A tyrosine was the only aromatic residue in the binding site, a largely polar stretch of strands and loops on an Ig-like domain-containing protein from Bacillota. The binder was an antibody Fv. All structures and changes in binding described here were computed, not measured.

Target sequence: MIYSGDTVRLKCHFKSLNGQSVDPTNPTLTTYDTDQTQIEQINLDDTNKEDVGVYFVDYQVPDDKQKIIFEFRGEHNSNPIVVRDSLEIKFN

Starting Fv: VH: QVQLVQSGAEVKKPGSSVKVSCKASGGDFSKFQLSWVRQAPGQGLEYLGEVFVGSGNTNYNKKFKGRVTITADKSTSTAYMELSSLRSEDTAVYYCARFIQVGQNDKNGRDYWGQGTMVTVSS VL: DVVMTQSPLSLPVTLGQPASISCRSSQSLLNIFGINSLNWFQQRPGQSPRRLIYKGSDRVSGVPDRFSGSGSGTDFTLKISRVEAEDVGVYYCMQSLQPPDTFGQGTKLEIK

Binder residues are marked heavy or light, and unmarked residues belong to the target. Numbering is sequential along each chain.

In the starting model, light Ile32 and Phe33 lay against that tyrosine, Tyr32. Heavy CDR-H2 covered Glu40, Gln41 and Asn43, while light CDR-L3 reached Thr28 and Arg73. Each variant was built from and compared with the reference, the best design up to that point.

## Heavy F52L and G103L

Consider heavy F52L with G103L, which was predicted to worsen binding greatly. Heavy Phe52 had rested against Glu40 and Gln41, and heavy Gly103 had grazed the loop from Asp35 to Thr37. The variant gave no reliable pose. Losing the flat ring or crowding the loop could each have been responsible.

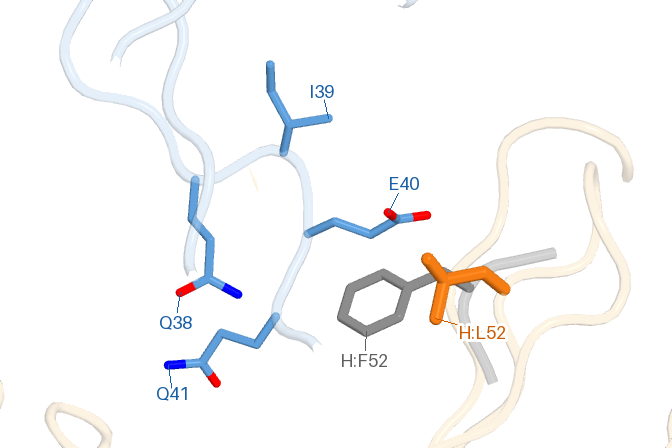
Heavy F52L overlaid on the reference pose, with the old side chain gray, the new one orange and target residues, including Glu40 and Gln41, blue. The close-ups each come from a single predicted structure, whose polar contacts are dashed; a bond that most other predictions lack is treated as absent in the text.

## Heavy K31F and V102N, light I32Q

The mutant with heavy K31F, heavy V102N and light I32Q looked like a large step backward in the prediction. Heavy Lys31 had formed a salt bridge with Asp64, heavy Val102 had made only glancing contact, and light Ile32 had nestled against Tyr32, Glu71 and Arg84. No dependable complex emerged, so the lost charge and the lost hydrophobic packing both remained suspects.

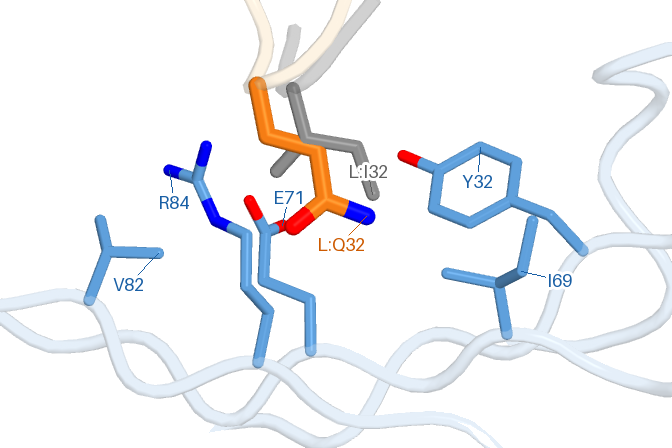
Light I32Q overlaid on the reference pose beside Tyr32, Glu71 and Arg84.

## Light N31Y, I32W and P99Y

For the binder carrying light N31Y, I32W and P99Y, modelled association was strongly disfavored relative to the reference. Light Asn31 had brushed Tyr32 beside light Ile32, and light Pro99 had sat against Thr28 and Gln41. The new aromatic rings may have been too bulky, although their placement was uncertain.

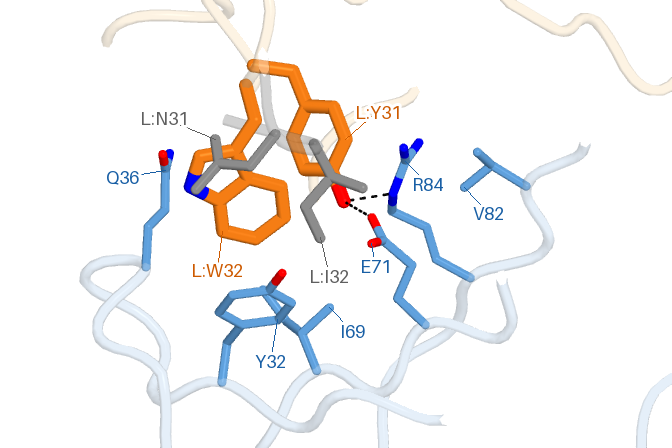
Light I32W and N31Y with Tyr32, Gln36, Glu71 and Arg84.

## Heavy K31D, light Q98T

The variant with heavy K31D and light Q98T was expected to bind less tightly than the reference. It put an acid where heavy Lys31 had paired with Asp64, and shortened light Gln98, which had hydrogen-bonded to Arg73 and the Asn26 backbone. Repulsion and insufficient reach were both plausible, but there was no trustworthy pose to check.

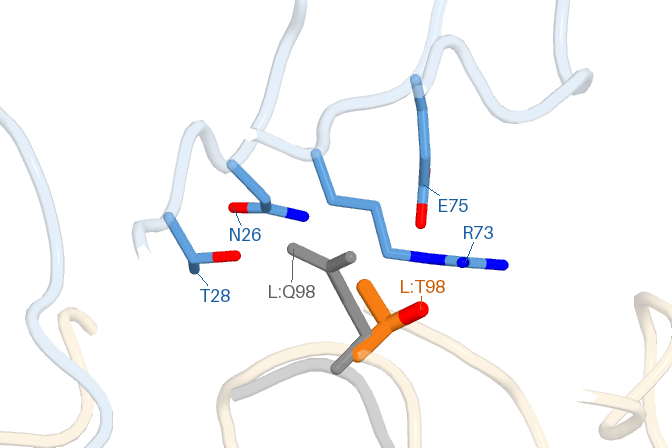
Light Q98T overlaid on the reference pose near Asn26 and Arg73.

## Light Q98R

Against the reference, light Q98R won on predicted binding. The glutamine's hydrogen bonds to Asn26 and Arg73 gave way to an arginine lying against Arg73, and heavy Asn59 gained a hydrogen bond to Asn43. Neighboring positive charges usually cost energy, but flat guanidinium groups can stack, and that packing may have outweighed the repulsion. This variant became the reference.

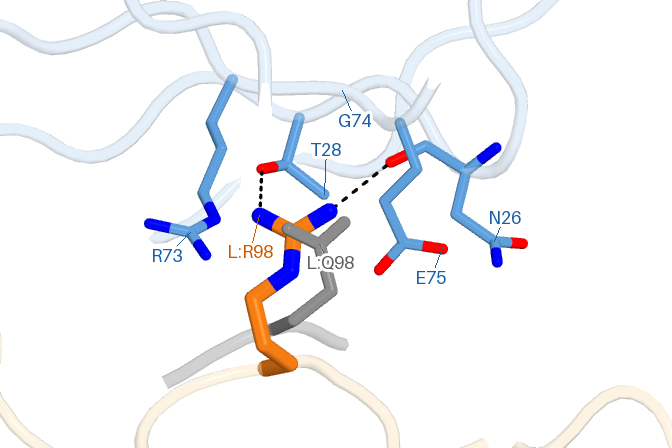
Light Q98R with Asn26, Thr28, Arg73 and Glu75.

## Light R98K

Consider light R98K, which weakened computed binding. The lysine formed a salt bridge with Glu75 but gave up the arginine's packing against Arg73. Positive charge alone was apparently insufficient, which suggested that the shape of the guanidinium group mattered.

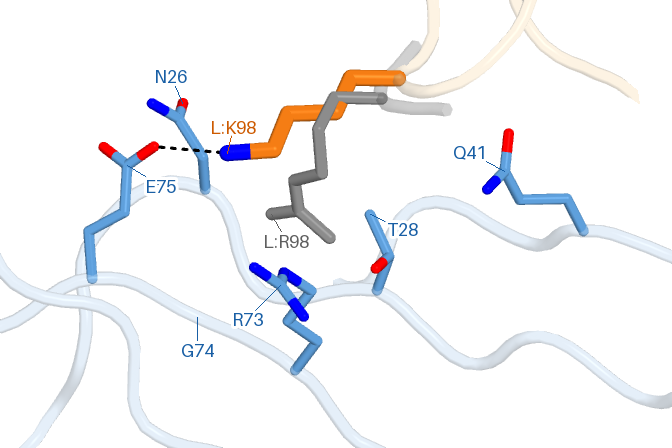
Light R98K near Arg73 and Glu75.

## Heavy N57W, light P99T

Honestly, heavy N57W with light P99T looked like a major setback for predicted binding. Heavy Asn57 had lain against Glu40 and hydrogen-bonded to it, while light Pro99 had contacted Thr28, Gln41 and Asn43. The variant could not be placed with confidence. Tryptophan may have fitted a small polar position poorly, or threonine may have loosened CDR-L3.

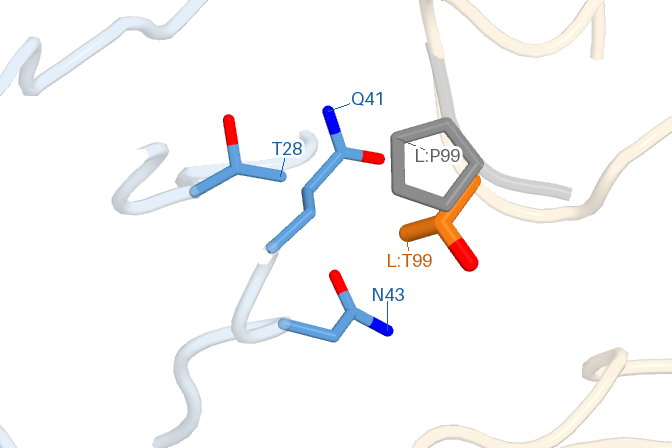
Light P99T with Thr28, Gln41 and Asn43.

## Heavy S55R, light P99N

With heavy S55R and light P99N, computed association was far less favorable than for the reference. Heavy Ser55 had hydrogen-bonded to Glu40. Arginine could in principle pair with that acid, but no reliable complex showed it doing so. The light-chain proline was again replaced too, so neither substitution could be blamed alone.

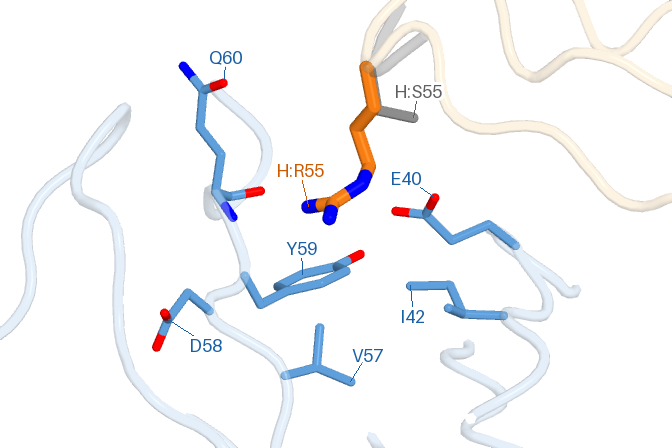
Heavy S55R with Glu40, Ile42 and Asp58.

## Heavy Q104L

The heavy Q104L variant was predicted to hold the target less tightly than the reference. In CDR-H3, the glutamine had leaned on Gln36 and shared a main-chain hydrogen bond with Asp35. Leucine kept no lasting contact. Since it has the same backbone groups, the polar side chain probably helped position the loop.

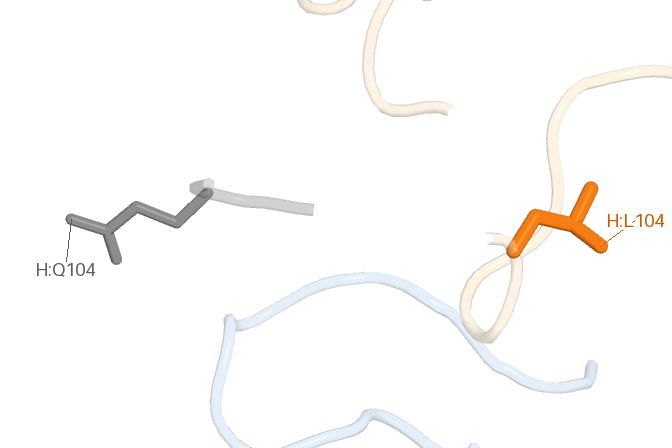
Heavy Q104L with the reference binder overlaid on the new pose and no target residue near enough to draw.

## Light R98N

Against the reference, light R98N lost on modelled binding. The short asparagine only skimmed Arg73, and the hydrogen bonds from heavy Asn59 to Asn43 and heavy Gln104 to Asp35 also disappeared. Together with the lysine result, this suggested that the position rewarded both reach and a broad, flat end group.

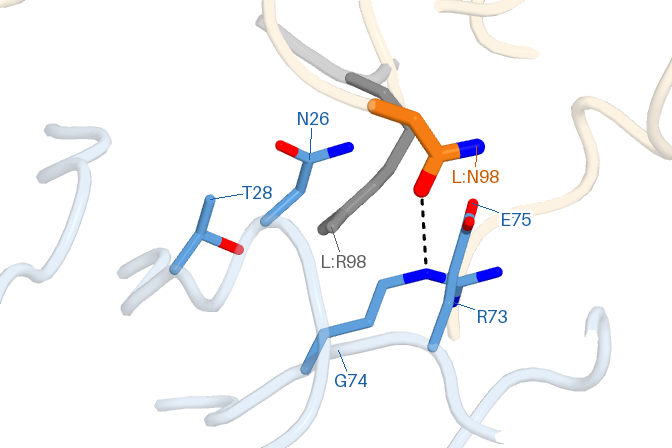
Light R98N near Asn26, Arg73 and Glu75.

## Light I32A and R98F

Consider light I32A with R98F, which sharply reduced predicted binding. Alanine removed most of the side chain that had met Tyr32, Glu71 and Arg84, while phenylalanine put a nonpolar ring in the polar position facing Arg73. Either could have hurt, and the pose was too uncertain to tell.

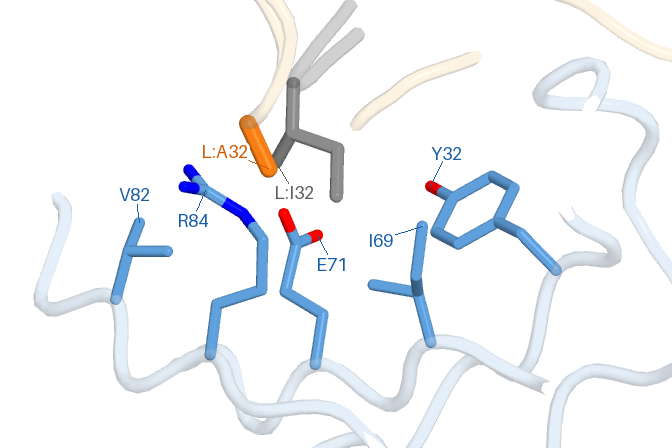
Light I32A with Tyr32, Glu71 and Arg84.

## Heavy Q101R, light R98Q

The mutant with heavy Q101R and light R98Q looked like a wash in the prediction. Heavy Gln101 had touched Gln38, whereas the arginine lay against Thr37 and hydrogen-bonded to the Ile39 backbone. Light Gln98 recovered its bond to Asn26 but lacked the Arg73 packing.

Elsewhere, light Gln27 gained a hydrogen bond to Glu75, heavy Asn59 traded its bond to Asn43 for packing, and heavy Gln104 lost its bond to Asp35. Heavy Arg101 may have offset the reversal of light Q98R. The reference stayed unchanged.

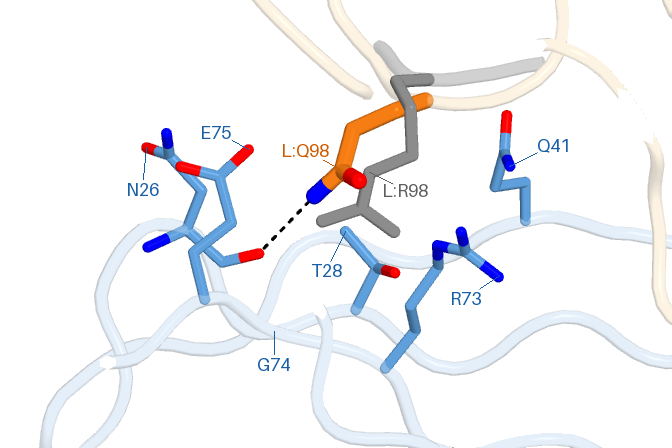
Light R98Q with Asn26, Thr28 and Arg73.

## Light I32L and S37T

The variant with light I32L and S37T was expected to bind more tightly than the reference. Leucine kept the packing against Tyr32 and Arg84 but dropped Glu71. Light position 37, also in CDR-L1, had no persistent target contact as serine or threonine. The contacts did not explain the gain. Both substitutions were carried forward.

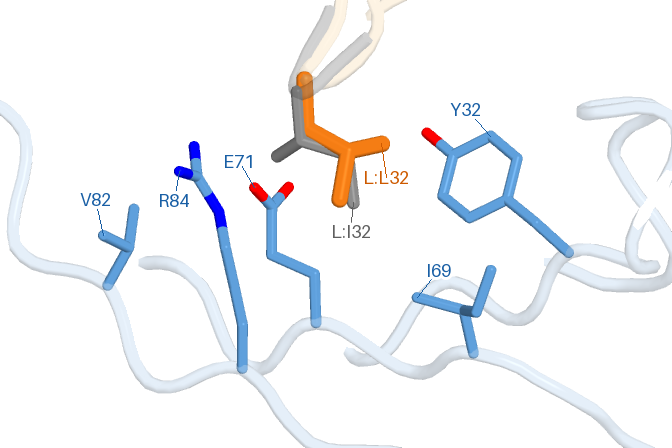
Light I32L beside Tyr32, Glu71 and Arg84.

## Heavy S55G and K107I

Against the new reference, heavy S55G with K107I lost heavily on predicted binding. Glycine removed the serine's hydrogen bond to Glu40. Heavy Lys107 had made no stable contact, whereas the isoleucine met Lys11 and His13, outside the original site, with the Fv in a different pose. That packing probably reflected a displaced binder rather than a useful extension of the interface.

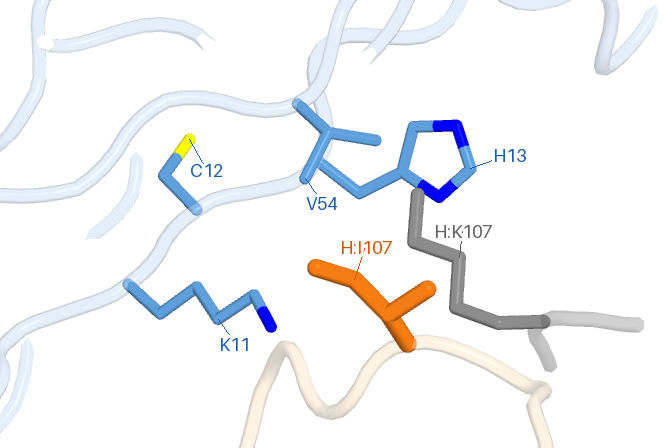
Heavy K107I near Lys11 and His13, with the reference binder overlaid on the new pose.

## Heavy L34I, light L32I and D101R

Consider heavy L34I with light L32I and D101R, which improved predicted binding. The restored light Ile32 kept Tyr32 and Arg84, regained Glu71 and added a backbone hydrogen bond to Arg84. Neither heavy position 34 nor light position 101 steadily touched the target before or after, though they may have altered loop support or overall charge. Their contributions could not be separated from that of light L32I, and all three substitutions were kept.

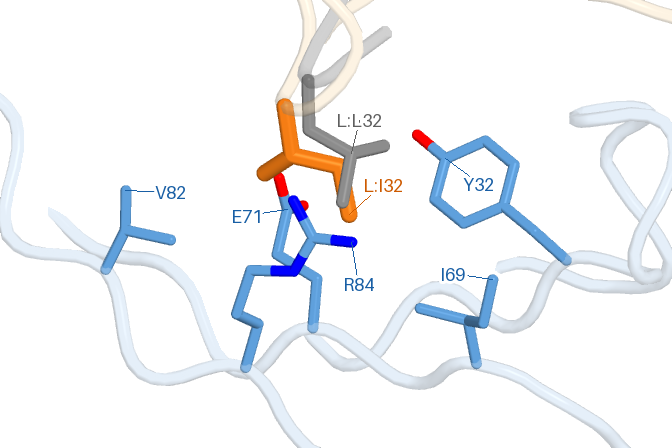
Light L32I with Tyr32, Glu71 and Arg84.

## The final design and the target's preferences

This last variant was the best overall, with predicted binding far better than that of the start. It differed by heavy L34I and light S37T, Q98R and D101R.

Final Fv: VH: QVQLVQSGAEVKKPGSSVKVSCKASGGDFSKFQISWVRQAPGQGLEYLGEVFVGSGNTNYNKKFKGRVTITADKSTSTAYMELSSLRSEDTAVYYCARFIQVGQNDKNGRDYWGQGTMVTVSS VL: DVVMTQSPLSLPVTLGQPASISCRSSQSLLNIFGINTLNWFQQRPGQSPRRLIYKGSDRVSGVPDRFSGSGSGTDFTLKISRVEAEDVGVYYCMQSLRPPRTFGQGTKLEIK

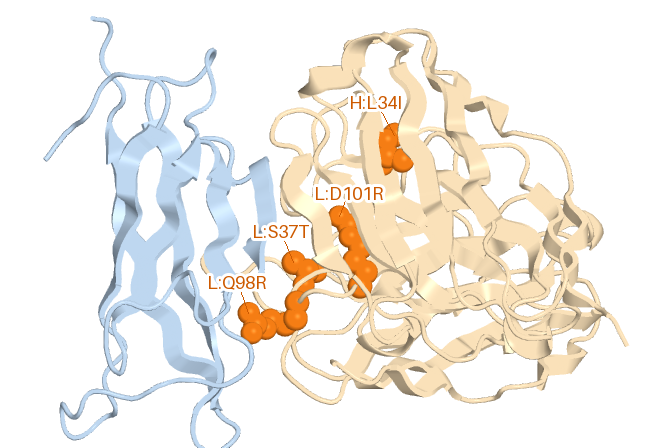
The final complex, with the target pale blue, the binder pale orange and side chains that differ from the start as orange spheres.

The predictions most clearly favored arginine at light 98, ahead of glutamine, lysine and asparagine. In the confidently modelled final complex, it lay against Arg73, formed a salt bridge with Glu75 and hydrogen-bonded to Thr28 and the Asn26 backbone. Glutamine was also preferred to leucine at heavy 104, where it finally rested on Thr37.

The other preferences were less certain because they came from combined substitutions. The better models had isoleucine or leucine at light 32, beside light Phe33, to cover Tyr32. Along the strand from Glu40 to Asn43, they used the rings of heavy Phe52 and light Pro99 for packing, and the small polar heavy Ser55, Asn57 and Asn59 for hydrogen bonds. Heavy Lys31 supplied a positive charge opposite Asp63 and Asp64.

The predictions disfavored variants that put bulky residues at the small contact positions, removed that lysine or proline, or made light 32 tiny, polar or aromatic.